Editing a minibinder against a MIP18 family-like protein

The target was the MIP18 family-like domain-containing protein from Secundilactobacillus, or possibly one domain of it.

Target sequence: MTDETLLKAIQDQLQTVYEPQLMVDVYNLGLIYDITVAAGHCYITMTLPSMGCGCVPQVTDNVQQVCNQVDGISQTTVAVVWQPAWTPAKMNRIARITMQTNRG

Starting minibinder: SQHARNRAKVKELVIITRQLIHRVEMQHGNNARVRRAKRYLRRGERAFNARDPFAVILDNLKRALEALHPYLTEEGFQNLLAMMQDILDSQ

Predicted starting complex, target first:
């Protein structure tokens, strides 16, 4: 499996992991800062909307679980960073359109 | 190509529909509208993967969104419908 194919499969899996306050996936929110694959090991560098979120373990466990489902990935390490800080400007088009439908 | 660009736009709509079903389910439970939306999304996803005509895929996504309509802003709902029509008009 090519690195490009692995990367795309990982990106697709990340779109199934939801940030619990915004209820949009971590990939389209712009929370994933880096994805690196080496020798079947996936390394994710990511952030969350605020440092005070009690959801860090839940989100990082979900990221690890979905990335491990990709063929060719045997384990995943998730590193949470707080710099650069996330802002809503990091949302892509999909996240912005989804948020426009939010009544609440 | 125009076809490839349109297929990317259809993929975006599949992803948005999936996110909206998730949000509505978390907020309101797996009610009848959510279950209907899930069935239409599954049909739309199969049609997308089978490379069916865009009209077939988008009809299924539209029906999923219609099931969720009471939970969406009117502006957001109409914007999604307009995006679908723009794809069909650009074929």
């Amino acid at each position: 499996m090519t690195d490009e194919t692995l990367l795309k499969a990982i990106q697709d899996q990340l779109q199934t992991v939801y940030e619990p306050q915004l209820m949009v996936d971590v990939y389209n929110l712009g929370l994933i800062y880096d994805i690196t694959v080496a020798a079947g090991h996936c390394y994710i560098t990511m952030t969350l909307p605020s440092m005070g979120c009690g959801c860090v373990p839940q989100v990082t466990d979900n990221v690890q679980q979905v990335c491990n489902q990709v063929d060719g990935i045997s384990q995943t390490t998730v590193a949470v960073v707080w710099q650069p800080a996330w802002t809503p400007a990091k949302m892509n088009r999909i996240a912005r359109i989804t948020m426009q439908t939010n009544r609440g | 190509s125009q076809h490839a660009r349109n297929r990317a736009k259809v993929k975006e709509l599949v992803i948005i529909t999936r996110q909206l079903i998730h949000r509505v389910e978390m907020q309101h439970g797996n009610n009848a509208r959510v279950r209907r939306a899930k069935r239409y999304l599954r049909r739309g996803e199969r049609a997308f993967n089978a490379r069916d005509p865009f009209a077939v895929i988008l009809d299924n996504l539209k029906r999923a969104l219609e099931a969720l309509h009471p939970y969406l802003t009117e502006e957001g709902f109409q914007n999604l419908l307009a995006m679908m029509q723009d794809i069909l008009d650009s074929q």

All structures and binding outcomes described here were computed, and none was measured.

The first step put valine in place of the binder's Ile15 and isoleucine in place of its Pro70, and predicted affinity was higher. Ile15, on the first helix, had packed against the target's Ile94; the smaller valine kept that contact and also met the target's Gln15. Pro70, on the third helix, had only grazed the target's Arg103, and its replacement made no lasting contact. The binder's Leu20 gained packing on the target's Thr98, while its Arg23 traded hydrogen bonds to the target's Thr98 and Thr101 for one to the Leu22 backbone. Valine may have let the helix settle better, though neither edit could be credited alone. Both were carried forward in the best design so far.

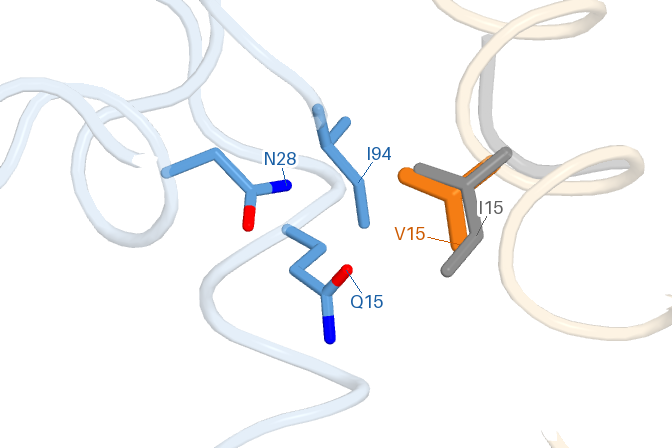
Valine in place of Ile15, with the old side chain gray, the new one orange, and the target's Gln15, Asn28 and Ile94 blue. Dashes in these pictures mark polar contacts in a single prediction; only those that persist from model to model count as bonds in the text.

The next step, tryptophan in place of Glu12 with threonine in place of Val15, gave a much poorer predicted binder. Glu12, also on the first helix, had packed on the target's Arg93 and Ile94 and formed a salt bridge with the arginine. Tryptophan kept the packing and reached the target's Ile97, but had no charge to pair. Threonine, shaped like valine but more polar, still touched the target's Ile94 and lost Gln15. Either the missing salt bridge or a hydroxyl beside a hydrophobic residue could have been costly, and neither edit was kept.

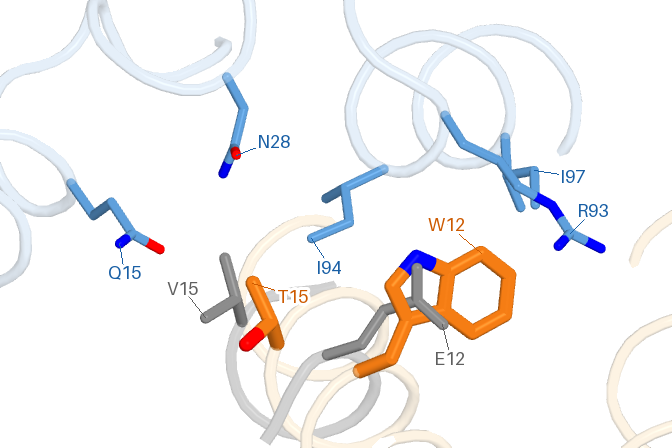
Tryptophan in place of Glu12 and threonine in place of Val15, with the target's Gln15, Asn28, Arg93, Ile94 and Ile97.

With asparagine in place of Gln27 and glutamate in place of Met83, predicted affinity was far lower than for the best design so far. Gln27, further along the first helix, had packed on the target's Met23 and hydrogen-bonded to its Asn102; the shorter asparagine engaged the target's Gly104 instead. Met83, on the fourth helix, had rested against the target's Ile97, whereas glutamate formed a salt bridge with the target's Arg93. An exposed ion pair competes with water and may have been poor compensation for hydrophobic packing, although the two edits were not separated. Both were dropped.

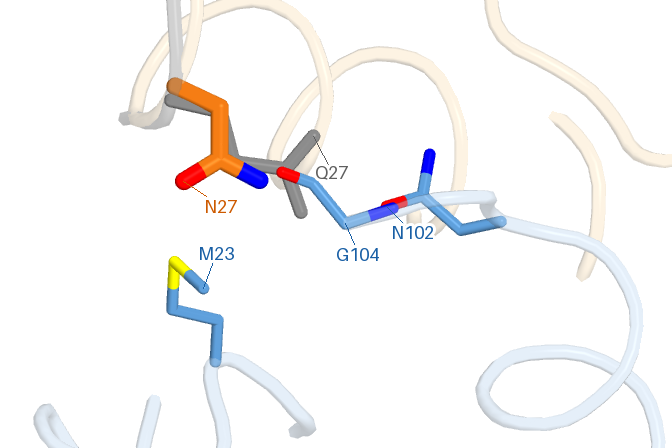
Asparagine in place of Gln27, with the target's Met23, Asn102 and Gly104.

Histidine in place of the binder's Val24, together with lysine in place of Leu80, was predicted to be strongly deleterious. No reliable binding arrangement emerged, so there were no new contacts to read. Val24 had only brushed the target's Asn102, and Leu80, on the fourth helix, had lain at the edge of the target's Ile97 and Thr101. Such nonpolar residues can support a binder's own fold while hardly meeting the target, which might explain the loss. The pair was set aside.

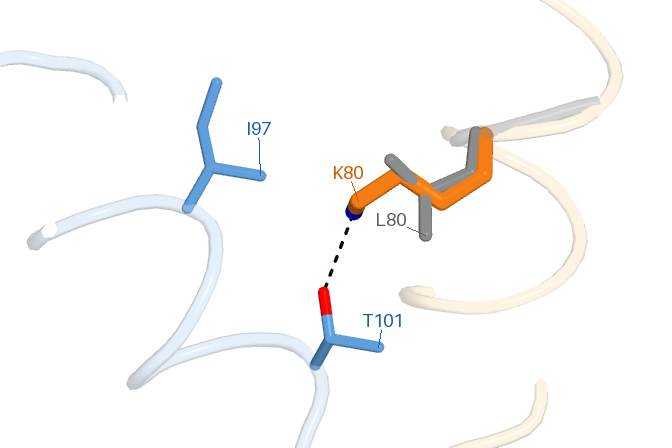
Lysine in place of Leu80, with the target's Ile97 and Thr101.

Leucine in place of Val15, a step with a single edit, was expected to hurt. Leucine still packed on the target's Ile94 but no longer on Gln15, and the binder's Lys11 lost a salt bridge with the target's Asp12. Since both side chains are hydrophobic, size or shape was the likelier cause: leucine is longer and branches further from the backbone. Valine stayed.

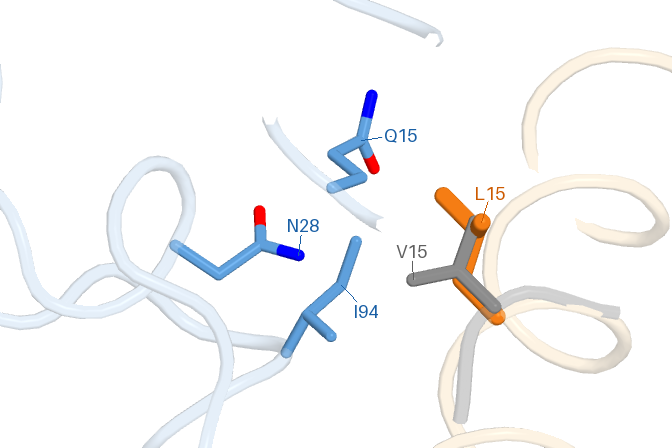
Leucine in place of Val15, with the target's Gln15, Asn28 and Ile94.

Another step combined glutamine in place of Leu20 with lysine in place of Leu80, and predicted affinity fell sharply. The complex could not be modelled with confidence. Leu20, on the first helix, had packed against the target's Thr98 and Thr101, whose methyl groups suit a nonpolar neighbour, and a polar amide may have fitted badly there. However, Lys80 had already appeared in a similarly poor variant and could have been responsible. Both leucines were retained.

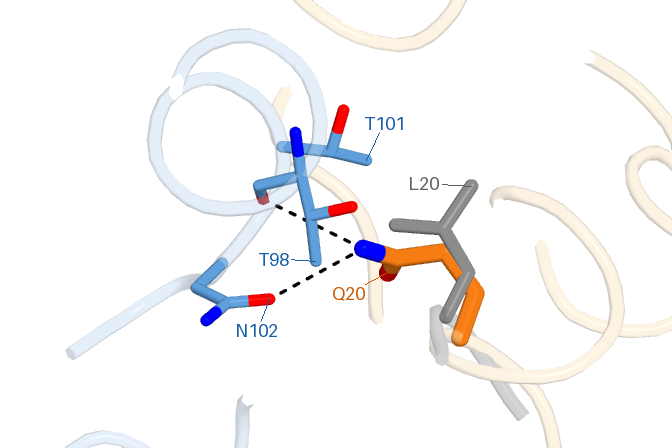
Glutamine in place of Leu20, with the target's Thr98, Thr101 and Asn102.

On its own, lysine in place of Leu20 was predicted to be highly deleterious. Lysine kept the packing on the target's Thr101 and hydrogen-bonded to Thr101 and Asn102, but it left Thr98. Further back along the helix, the binder's Ile16 lost the target's Ile94, and its Glu12 stopped packing on Arg93. The new hydrogen bonds apparently did not repay the cost of bringing a charge into this site and disturbing the surrounding fit. The edit was discarded.

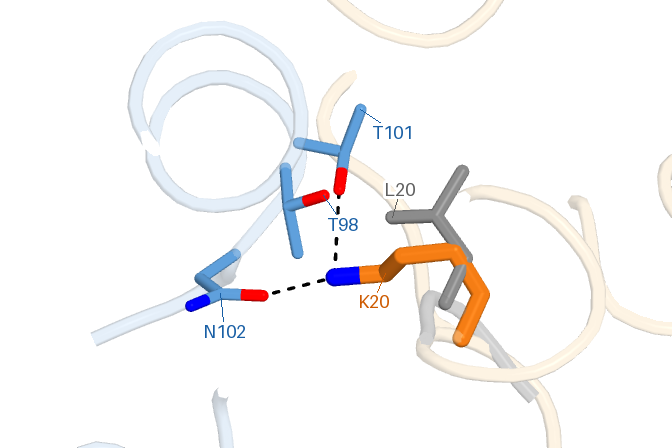
Lysine in place of Leu20, with the target's Thr98, Thr101 and Asn102.

Tryptophan in place of Leu20 made a far poorer predicted binder. Locally it looked well connected, packing on the target's Thr98, Thr101 and Asn102 and hydrogen-bonding to Thr101. Yet, as with lysine, the binder's Ile16 came away from the target's Ile94, and its His22 from the target's Met23. Both longer side chains may have shifted the helix, suggesting that this site depended on size as well as nonpolar character. Leucine remained.

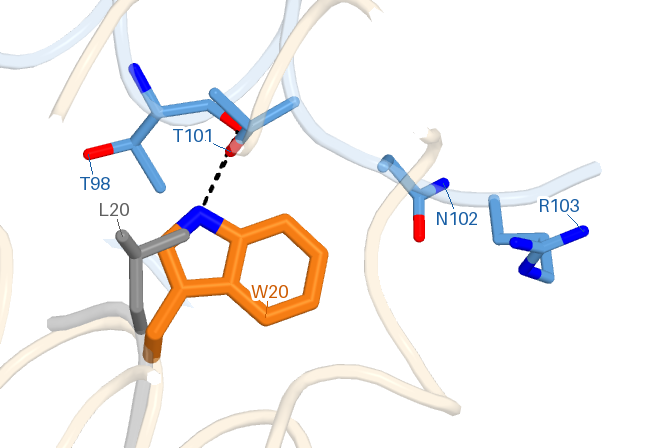
Tryptophan in place of Leu20, with the target's Thr98, Thr101, Asn102 and Arg103.

Predicted affinity was lower with serine in place of Thr73, in the loop between the binder's third and fourth helices. Threonine had packed on the target's Arg103 and shared a backbone-to-backbone hydrogen bond with Thr101. Serine kept that bond, packed on the target's Thr101 and bonded to the Gln100 backbone, but lost Arg103. The binder's Arg23 regained its earlier hydrogen bonds, while its Leu20 slipped off the target's Thr98. Threonine's extra methyl group may have helped to seat the loop, and serine was not adopted.

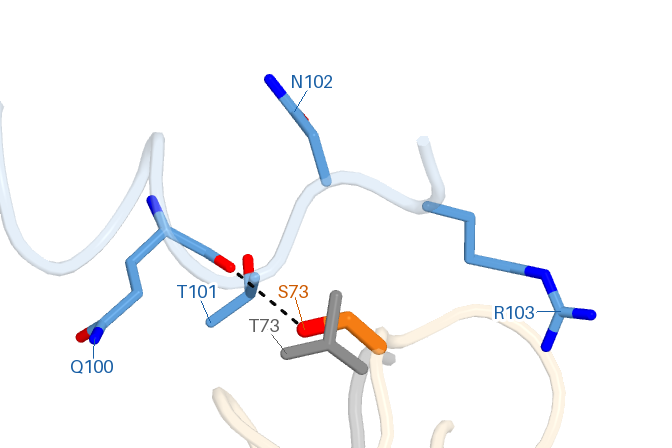
Serine in place of Thr73, with the target's Gln100, Thr101, Asn102 and Arg103.

Glutamate in place of the binder's Arg23 was expected to hurt severely, and it left the binder with no dependable placement on the target. From the first helix, arginine had packed on the target's Met23 and hydrogen-bonded to the backbone of Leu22 and to both the backbone and side chain of Asn102. Backbone carbonyls need a hydrogen-bond donor, which arginine supplies on a long arm. Glutamate is shorter, negative and an acceptor, so it probably could not tie these target loops together. Arginine was kept.

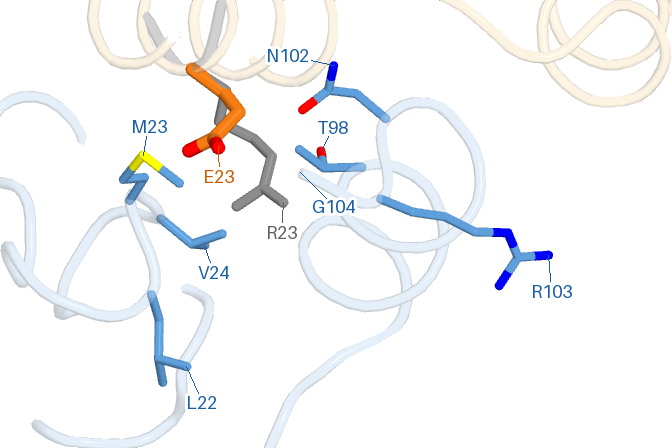
Glutamate in place of Arg23, laid onto the earlier design's pose, with the target's Leu22, Met23, Thr98 and Asn102 among the residues drawn.

A step with glutamate in place of Ile16 and aspartate in place of Gly76 gave much lower predicted affinity. Here too the position of the binder was uncertain. Ile16 had packed against the target's Ile94 and Ile97, a hydrophobic patch where a carboxylate would give up water for little return. Gly76, on the fourth helix, had lain just within reach of the target's Thr101 and may have lacked room for a side chain. Either edit could have done the damage, and neither went forward.

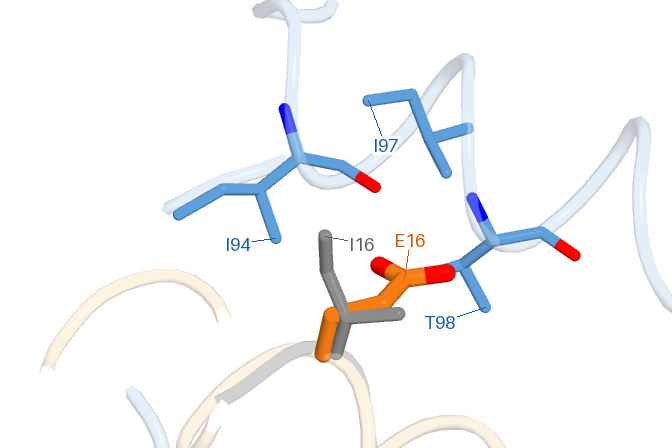
Glutamate in place of Ile16, laid onto the earlier design's pose, with the target's Ile94, Ile97 and Thr98.

Leucine in place of Ile16 and leucine in place of Met26, both on the first helix, were together predicted to be deleterious. Each kept its predecessor's target partners: Ile94 and Ile97 for position 16, and Met23 for position 26. Elsewhere, the binder's Gln19 rearranged and lost its hydrogen bond to the target's Thr98, and its Met83 lost the target's Ile97. Small differences of shape may have spread through the interface, but the contacts did not show which edit mattered. Both were left behind.

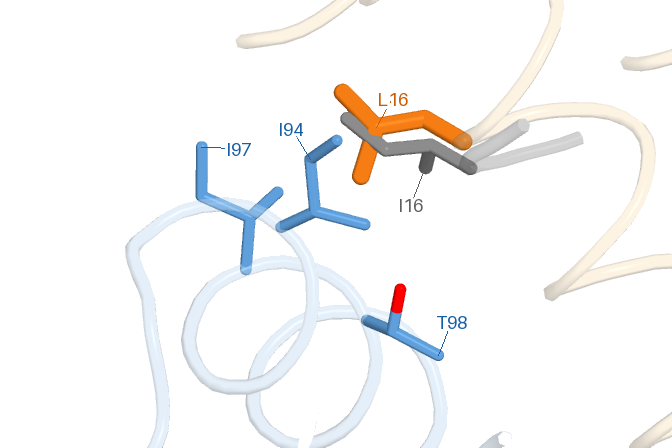
Leucine in place of Ile16, with the target's Ile94, Ile97 and Thr98.

Asparagine in place of Glu12, paired with isoleucine in place of Leu80, yielded a poorer predicted binder. The neutral, shorter asparagine kept the target's Ile94 but lost both the packing and the salt bridge with Arg93. Isoleucine packed on the target's Ile97 and Thr101, which leucine had hardly reached. A plausible reading was that losing the arginine outweighed this added packing, though the pairing left that open. The best design so far was unchanged.

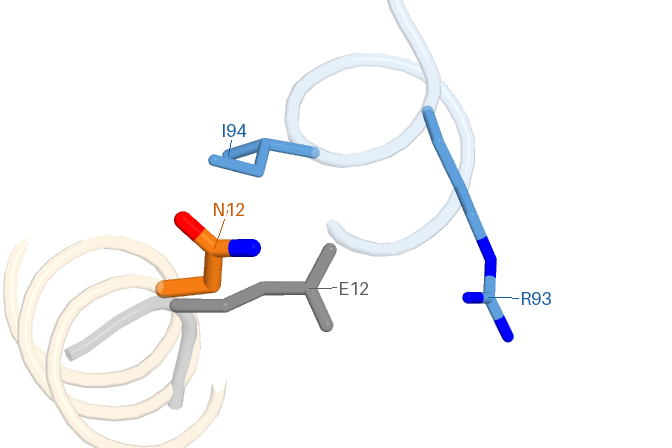
Asparagine in place of Glu12, with the target's Arg93 and Ile94.

Asparagine in place of Gln19, on the first helix, was predicted to be beneficial. Glutamine had hydrogen-bonded to the target's Asp25 and Thr98 and packed on Thr98. Asparagine gave up the bond to Thr98 but kept the packing, added packing on the target's Val24, and bonded to both the side chain and backbone of Asp25. The same amide on a shorter, less flexible arm seems to have matched this target loop more closely. The edit joined the best design so far.

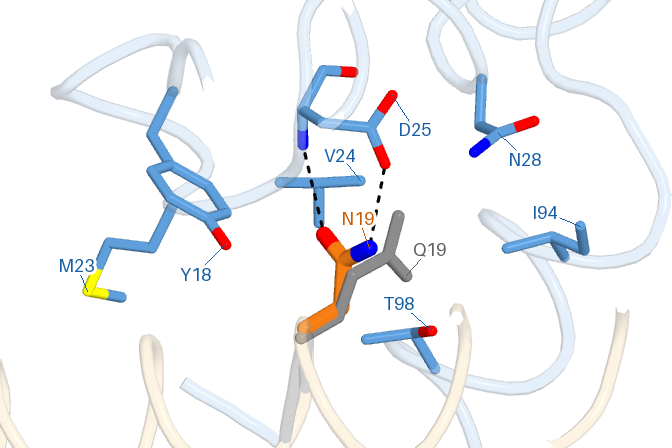
Asparagine in place of Gln19, with the target's Val24, Asp25 and Thr98 among the residues drawn.

Phenylalanine in place of Val15, made on this updated design, lowered predicted affinity. The ring packed on the target's Gln15 and Ile94 just as valine had, so the contacts did not explain the result. Taken with the leucine edit, it suggested that extra bulk was unwelcome here, and valine was retained.

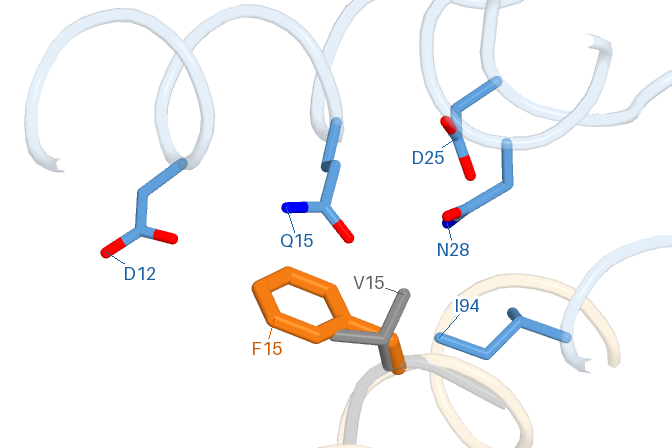
Phenylalanine in place of Val15, with the target's Asp12, Gln15, Asp25, Asn28 and Ile94.

Tryptophan in place of Glu12 with methionine in place of Gly76 was expected to hurt greatly. No trustworthy model of the complex resulted. Tryptophan removed the charge that had paired with the target's Arg93, and methionine added bulk where glycine had only skimmed the target's Thr101. Both variants carrying Trp12 fared very badly, as did both that replaced Gly76, but each held another edit, so the blame could not be divided. These edits were not kept.

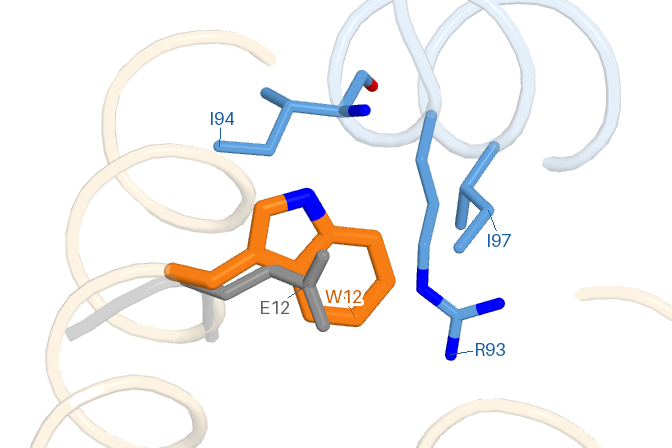
Tryptophan in place of Glu12, laid onto the earlier design's pose, with the target's Arg93, Ile94 and Ile97.

The best design overall carried valine in place of Ile15, asparagine in place of Gln19 and isoleucine in place of Pro70. It was a far better predicted binder than the starting design, and its interface was modelled with confidence.

Final minibinder: SQHARNRAKVKELVVITRNLIHRVEMQHGNNARVRRAKRYLRRGERAFNARDPFAVILDNLKRALEALHIYLTEEGFQNLLAMMQDILDSQ

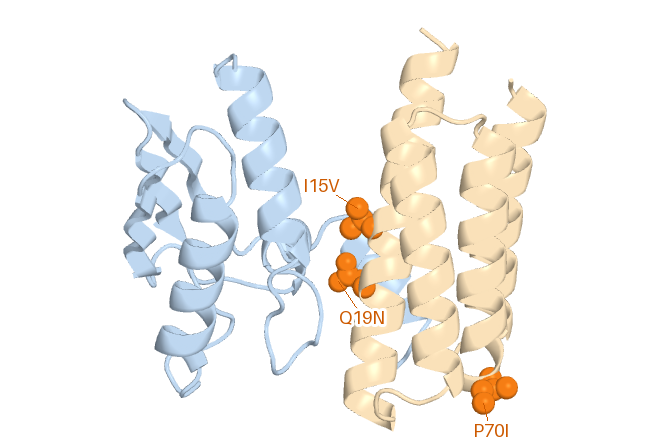
The whole final complex, with the target pale blue, the binder pale orange, and the side chains that differ from the start as orange spheres.

The predictions favored a binder whose first helix laid modest nonpolar side chains along the target's helix bearing Ile94, Ile97, Thr98 and Thr101. That meant a compact valine at binder position 15, leucine at 20 and, on evidence from paired edits only, isoleucine at 16. Around this strip they favored well-matched polar residues: a short amide at 19 for the target's Asp25, arginine at 23 for its Leu22 and Asn102, and threonine at 73 beside its Thr101 and Arg103. More tentatively, they supported glutamate at 12 for the target's Arg93, glutamine at 27 for its Met23 and Asn102, and methionine at 83 for its Ile97. They disfavored larger side chains at binder positions 15 and 20, a positive charge at 20, charge reversal at 23 and serine at 73. Charges at 16, 80 or 83 and replacements of Gly76 also appeared only in much poorer predicted binders, though always alongside another edit.